# Reshaping a nanobody against a plant membrane-anchored ubiquitin-fold protein

The starting design is a 125-residue nanobody (VHH) with no reliably predicted placement on its target, a membrane-anchored ubiquitin-fold protein from vascular plants. Every structure and outcome here comes from computation, not from measurement.

Target sequence: MAAAGQELLELKFRLSDGSDIGPYKYAPATTIATLKESIIAQWPQEKENGPKSVNDMKLINAGKVLENNKTLSESRVPVGELPGGVITMHVVVRPPSTDKGGEKHPSDSSKHNKCSCSIL

Starting nanobody: QVQLVESGGGSVQAGGSLRLSCAASGYTSSLKIMGWFRQAPGKEREGVAALLISAGLTYYADSVKGRFTVSLDNAKNTVYLQMNSLKPEDTALYYCAAISKVSRIGRWSDSDIYWGQGTQVTVSA

Here is the predicted structure of the unmutated complex.
Amino acid sequence: MAAAGQELLELKFRLSDGSDIGPYKYAPATTIATLKESIIAQWPQEKENGPKSVNDMKLINAGKVLENNKTLSESRVPVGELPGGVITMHVVVRPPSTDKGGEKHPSDSSKHNKCSCSIL
Amino acid sequence: QVQLVESGGGSVQAGGSLRLSCAASGYTSSLKIMGWFRQAPGKEREGVAALLISAGLTYYADSVKGRFTVSLDNAKNTVYLQMNSLKPEDTALYYCAAISKVSRIGRWSDSDIYWGQGTQVTVSA
Repeated sequence: MAAAGQELLELKFRLSDGSDIGPYKYAPATTIATLKESIIAQWPQEKENGPKSVNDMKLINAGKVLENNKTLSESRVPVGELPGGVITMHVVVRPPSTDKGGEKHPSDSSKHNKCSCSIL
Repeated sequence: QVQLVESGGGSVQAGGSLRLSCAASGYTSSLKIMGWFRQAPGKEREGVAALLISAGLTYYADSVKGRFTVSLDNAKNTVYLQMNSLKPEDTALYYCAAISKVSRIGRWSDSDIYWGQGTQVTVSA
């Protein structure tokens, strides 16, 4: 009989401040997007402004940025190597969006309520 | 719009078991997390168990780990809470909750959460 036991990967996610989420066990077929959803769901309660979506973070393993649509297996994350090994991935969270309306700040230093009277 | 209907509450002696059900209807394809909260008289509502639908991953409060199991029947859009080895301190009104975006477990804003009406669980010594 084959040793068909579950070959789960035990993953820990290190945040930029050095703290960790996990470890948790994941099947090799788990996509990177699903890992990111798990990180969002487990974001520490005491930290503000965690990532809002999978697109707000990168996962890095062994120096490589993992792609959302690939599984752990497709990303070559080791499976079934040493028993009890915990794989640490690094999480880089995008800062709060600077894209919302960022182009339009009046560069002028004084301007306060002049256009008050547009009648539209 | 999502509606949640709980059932399965009741009274049981300490050491007993109950299984709660929560059927979701409406725009359920948007749901990302389903779970259970409870509120005992005079206490704040607390998270009990949750399930991330995309991965089937489950999360439990420390006070219920090993005794409670959350599960999901995707075909019926129904989440269950199997409660074993019940204790008098498990007595509470149990609420089903569903969330349409992935966010921190246990720290959800009211605007992100669909709530059921609650089902009473009473555990006598």

Residues are numbered sequentially along each chain, without an antibody numbering scheme. Each variant is made from, and compared with, the best design so far, called the baseline. All changes are in the binder.

## The CDR2 and CDR3 loops

Leu52Ile/Leu57Ile, a pair of changes in CDR2, scores below the baseline. Both keep the side chain's size and hydrophobicity but move its branch point next to the backbone. Neither design has a dependable pose, so contacts cannot explain the drop.

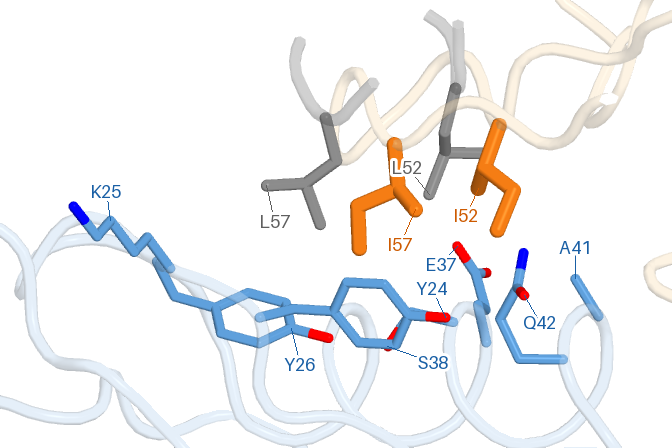
Leu52Ile/Leu57Ile is shown with target Tyr24, Tyr26, Glu37, Ser38 and Gln42, with old side chains in gray, new ones in orange and target residues in blue. Only one of the repeated predictions is pictured each time, with dashes for its possible hydrogen bonds; only those that persist from model to model count as bonds in the text.

Leu57Glu/Ser103Gly is predicted to be harmful. It puts a negative charge in CDR2 and removes a small polar side chain from CDR3. The binder's placement stays uncertain, and the effects of the two changes cannot be separated.

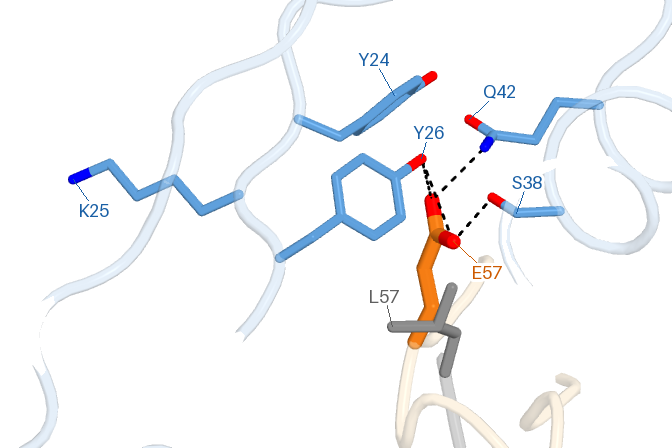
Leu57Glu is shown with target Tyr24, Tyr26, Ser38 and Gln42.

Ser103Ile, in CDR3, is predicted to be harmless, scoring about level with the baseline. This variant can be placed on the target, where the isoleucine only grazes Ile40 and Ala41 of a helix. Such marginal contact may bury too little surface to help, and the change is not kept.

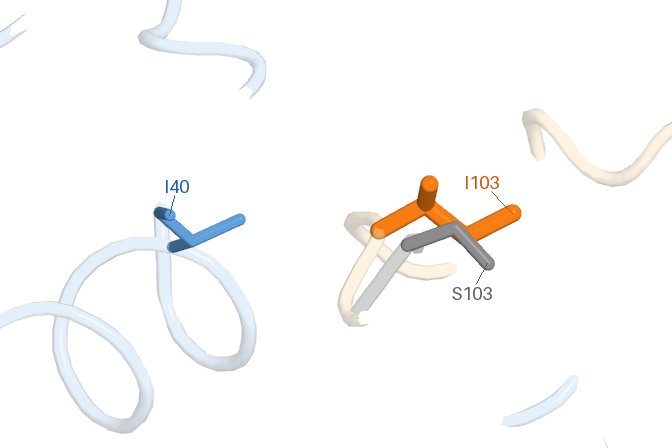
Ser103Ile appears beside target Ile40, with the old binder laid onto the new pose.

With Val102Tyr/Arg107His, both in CDR3, predicted binding is weaker. A compact hydrophobic residue becomes a large aromatic one, and a long cation becomes a shorter, mostly neutral ring. There is no trustworthy pose to show which matters.

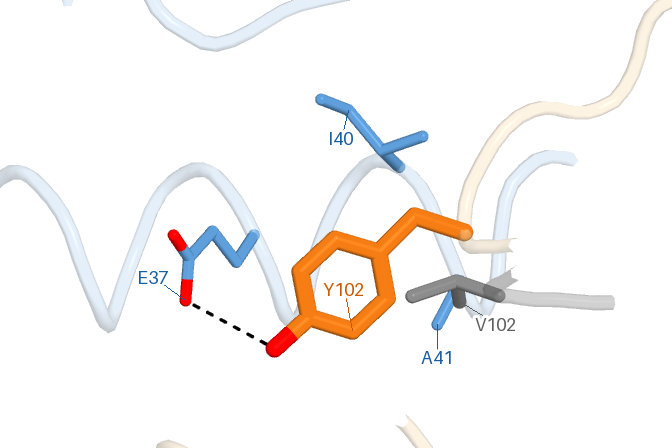
Val102Tyr appears with target Glu37, Ile40 and Ala41, with the old binder laid onto the new pose.

Arg104Leu is predicted to destabilize the complex. Leucine lacks the charge and side-chain hydrogen-bond donors of this CDR3 arginine, although no particular lost contact can be identified while the binder's position is unresolved.

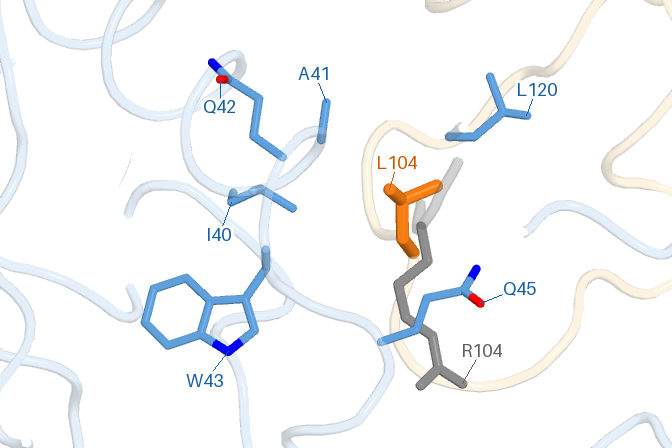
Arg104Leu appears with target Gln42, Trp43 and Gln45, with the old binder laid onto the new pose.

Ser103Met scores about the same as the baseline. Flexible methionine, like branched isoleucine, only brushes target Ile40 and Ala41, suggesting that hydrophobic bulk has little to gain at this position. The serine stays.

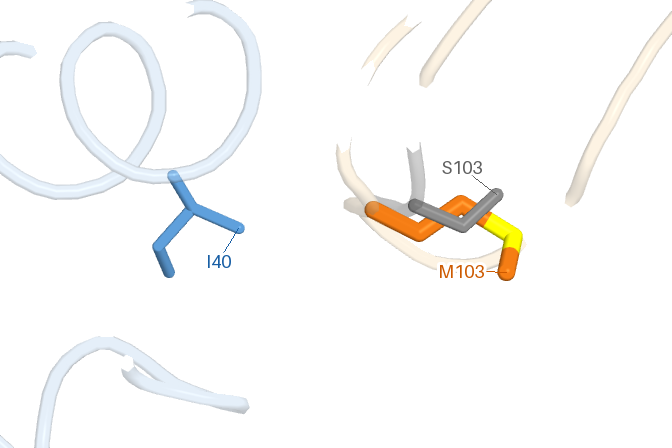
Ser103Met appears beside target Ile40, with the old binder laid onto the new pose.

Leu52Tyr, in CDR2, weakens predicted binding. A rigid ring with a hydroxyl may fit less well than leucine, but neither design is placed firmly enough to check. The starting design remains the baseline.

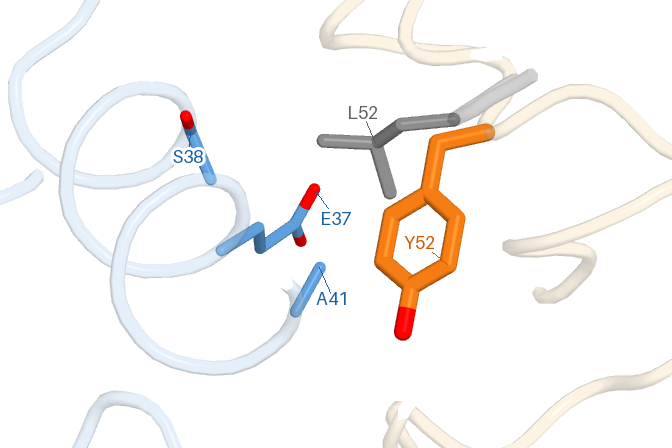
Leu52Tyr is shown with target Glu37, Ser38 and Ala41.

Leu57Val/Ser109Gly is predicted to be helpful and becomes the baseline. The complex now has a well-defined pose, with CDR2 Val57 resting against Gln42 of the target helix, while CDR3 Gly109 makes no lasting contact. The shorter valine may fit the surface better, or glycine may let CDR3 adopt a more suitable shape. Neither is tested alone, so the credit belongs to the pair.

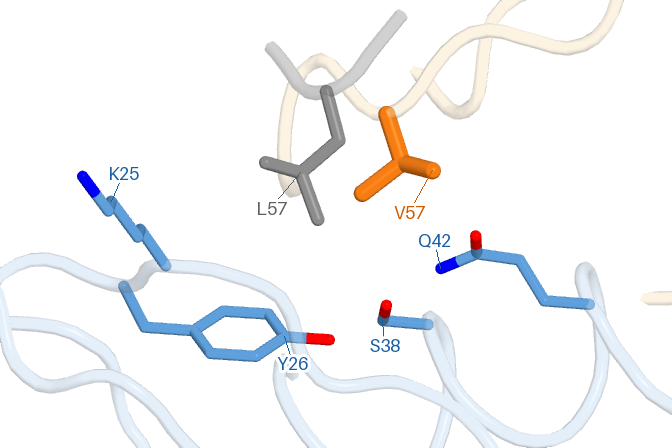
Leu57Val is shown with target Tyr26, Ser38 and Gln42.

## The target helix and its neighbouring strand

Val102Lys scores far below the new baseline. Binder Val102 lies against Glu37, Ile40 and Ala41 on the target helix, and with lysine the pose is no longer reliable. The nearby glutamate might seem to invite a positive charge, but the result suggests that compact nonpolar packing matters more here.

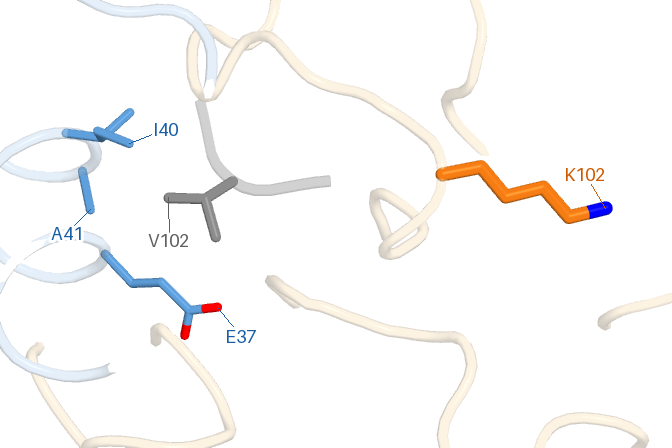
Val102Lys appears with target Glu37, Ile40 and Ala41, with the variant laid onto the earlier design's pose.

Ile105Phe, in CDR3, makes predicted binding much stronger and is carried forward. Isoleucine already contacts target Ala41 and shares a backbone-to-backbone hydrogen bond with it. Phenylalanine keeps both interactions, extends the packing to target Gln42 and adds a hydrogen bond from its backbone to target Gln45.

Elsewhere, binder Val57 gains contact with Tyr26 on the target strand, and binder Arg104 gains a hydrogen bond to the backbone of target Glu48. A salt bridge between binder Lys32 and target Glu37 is lost. The broad ring plausibly covers the end of the helix better and helps seat both loops, outweighing that loss.

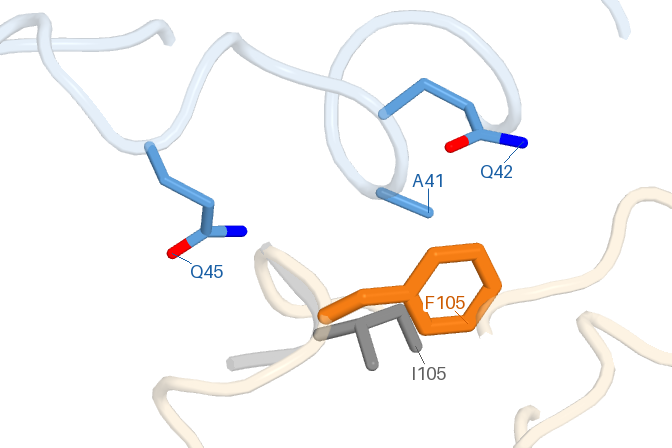
Ile105Phe is shown with target Ala41, Gln42 and Gln45.

Ala55Phe, in CDR2, is predicted to be harmful. Alanine only skims target Tyr26, Thr34 and Ser38, whereas phenylalanine presses against Tyr26 and Thr34. The binder's Lys32 salt bridge returns, but its Val57 loses contact with target Tyr26. The new ring may therefore gain its packing at a neighbour's expense.

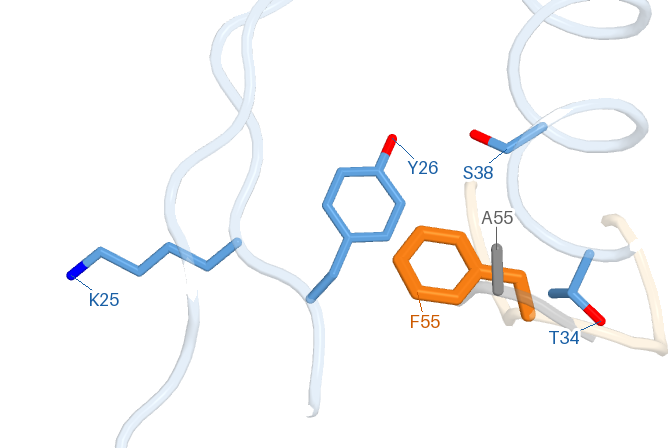
Ala55Phe is shown with target Tyr26, Thr34 and Ser38.

Gly106Phe is predicted to stabilize the complex and joins the baseline. Neither residue at this CDR3 position touches the target consistently, so direct contacts do not explain the gain. One possibility is that replacing glycine restricts the loop next to binder Phe105 to a useful shape.

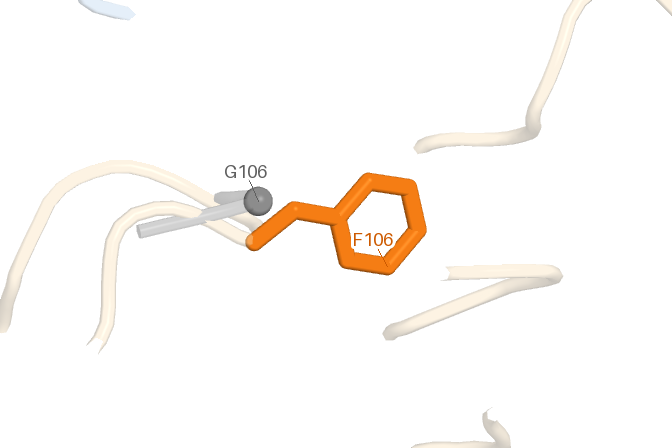
Gly106Phe is shown with no target residue close enough to be drawn.

For Val57Phe/Phe105Tyr, predicted binding is much weaker. In the baseline, binder Val57 bridges target Tyr24 and Tyr26 on the strand and Gln42 on the helix. Phenylalanine keeps the tyrosines but contacts Ser38 in place of Gln42. Binder Tyr105 retains the backbone hydrogen bonds and the contact with target Ala41, yet it also loses Gln42.

Binder Arg104 stops packing against target Gln45, while the binder's Lys32 salt bridge reappears. Poorer packing around the end of the helix is a plausible cause, though either change could be responsible.

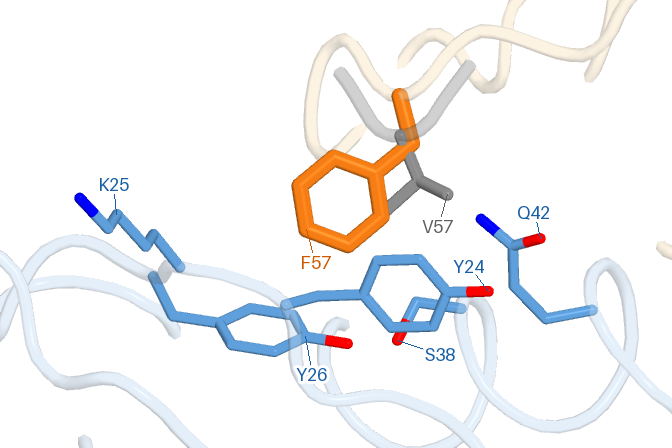
Val57Phe is shown with target Tyr24, Tyr26, Ser38 and Gln42.

## CDR3 across the target helix and the following loop

Arg104Leu, now made on the current baseline, is predicted to be very harmful. Here the arginine lies along target Trp43 and Gln45 and hydrogen-bonds to the backbone of Pro44, Lys47 and Glu48. With leucine, the binder has no dependable placement. Arginine's guanidinium group can donate to several carbonyl oxygens at once, which leucine cannot do. This may explain why the change fares poorly in both backgrounds.

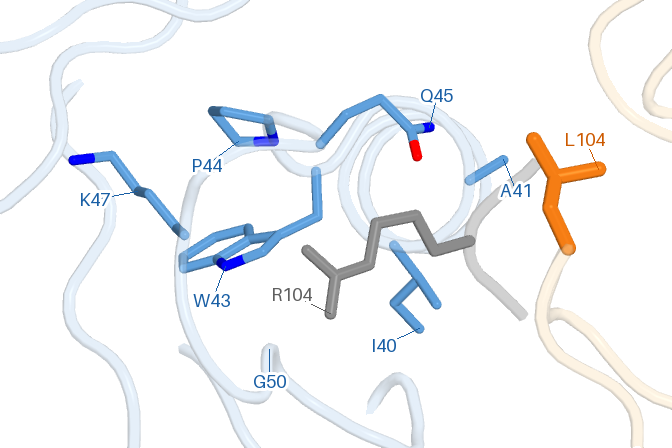
Arg104Leu appears with target Trp43, Pro44, Gln45 and Lys47, with the variant laid onto the earlier design's pose.

Val102Tyr/Ser103Tyr scores far below the baseline. Binder Tyr102 keeps valine's contact with target Glu37 and adds a hydrogen bond to it, but loses Ile40, and the pose shifts. Binder Tyr103, like serine, hardly reaches target Ile40 and Ala41. A poor fit at position 102 would agree with the earlier tyrosine and lysine variants, although Tyr103 may contribute.

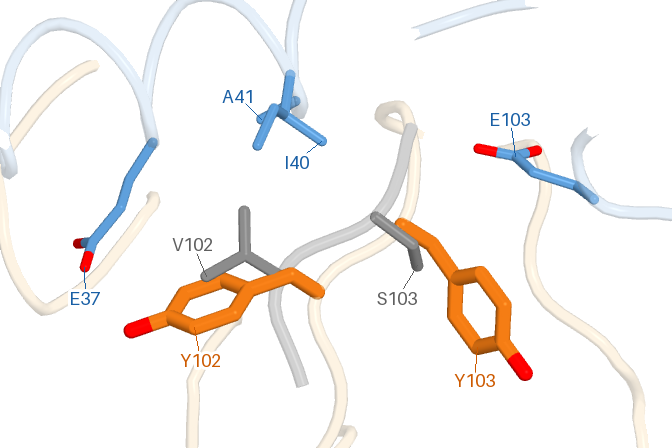
Val102Tyr/Ser103Tyr is shown with target Glu37, Ile40 and Ala41.

## The whole interface

The best design is Leu57Val/Ile105Phe/Gly106Phe/Ser109Gly. It scores far above the starting nanobody, and its interface is predicted with confidence.

Final nanobody: QVQLVESGGGSVQAGGSLRLSCAASGYTSSLKIMGWFRQAPGKEREGVAALLISAGVTYYADSVKGRFTVSLDNAKNTVYLQMNSLKPEDTALYYCAAISKVSRFFRWGDSDIYWGQGTQVTVSA

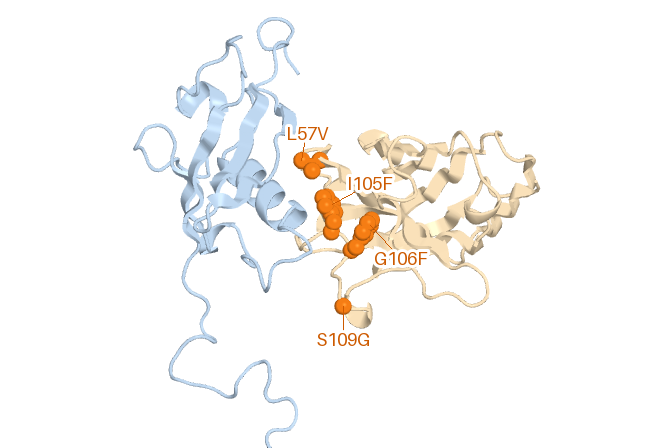
The final complex is shown with the target in pale blue, the binder in pale orange and the side chains that differ from the start as orange spheres.

The predictions favor a binder that covers the target helix and reaches the strand and loop beside it. On the helix, they favor compact, nonpolar binder Val102 against target Glu37 and Ile40, and aromatic binder Phe105 over target Ala41 and Gln42. In CDR2, aliphatic Leu52 meets target Glu37 and Ser38, and small, branched Val57 spans target Tyr24, Tyr26 and Gln42. For the target loop, they favor the long, hydrogen-bonding side chain of binder Arg104.

Supporting hydrogen bonds run from binder Ser54 to target Glu37, from the backbone of binder Gly56 to target Tyr24, and from binder Arg107 to target Gln45, which binder Tyr59 also contacts. None of these positions is tested alone. Away from direct contact, the predictions favor binder Phe106, and Gly109 as part of its pair with Val57.

The predictions disfavor lysine at binder position 102, leucine at 104, tyrosine at 52 and phenylalanine at 55. Aromatic rings at 57 or 102 and tyrosine at 105 also look unfavorable, though only paired changes support this. Hydrophobic bulk at 103 brings no predicted gain. An added contact, even a salt bridge, appears to be a poor trade when it disturbs the packing around target Tyr26, Ile40 or Gln42.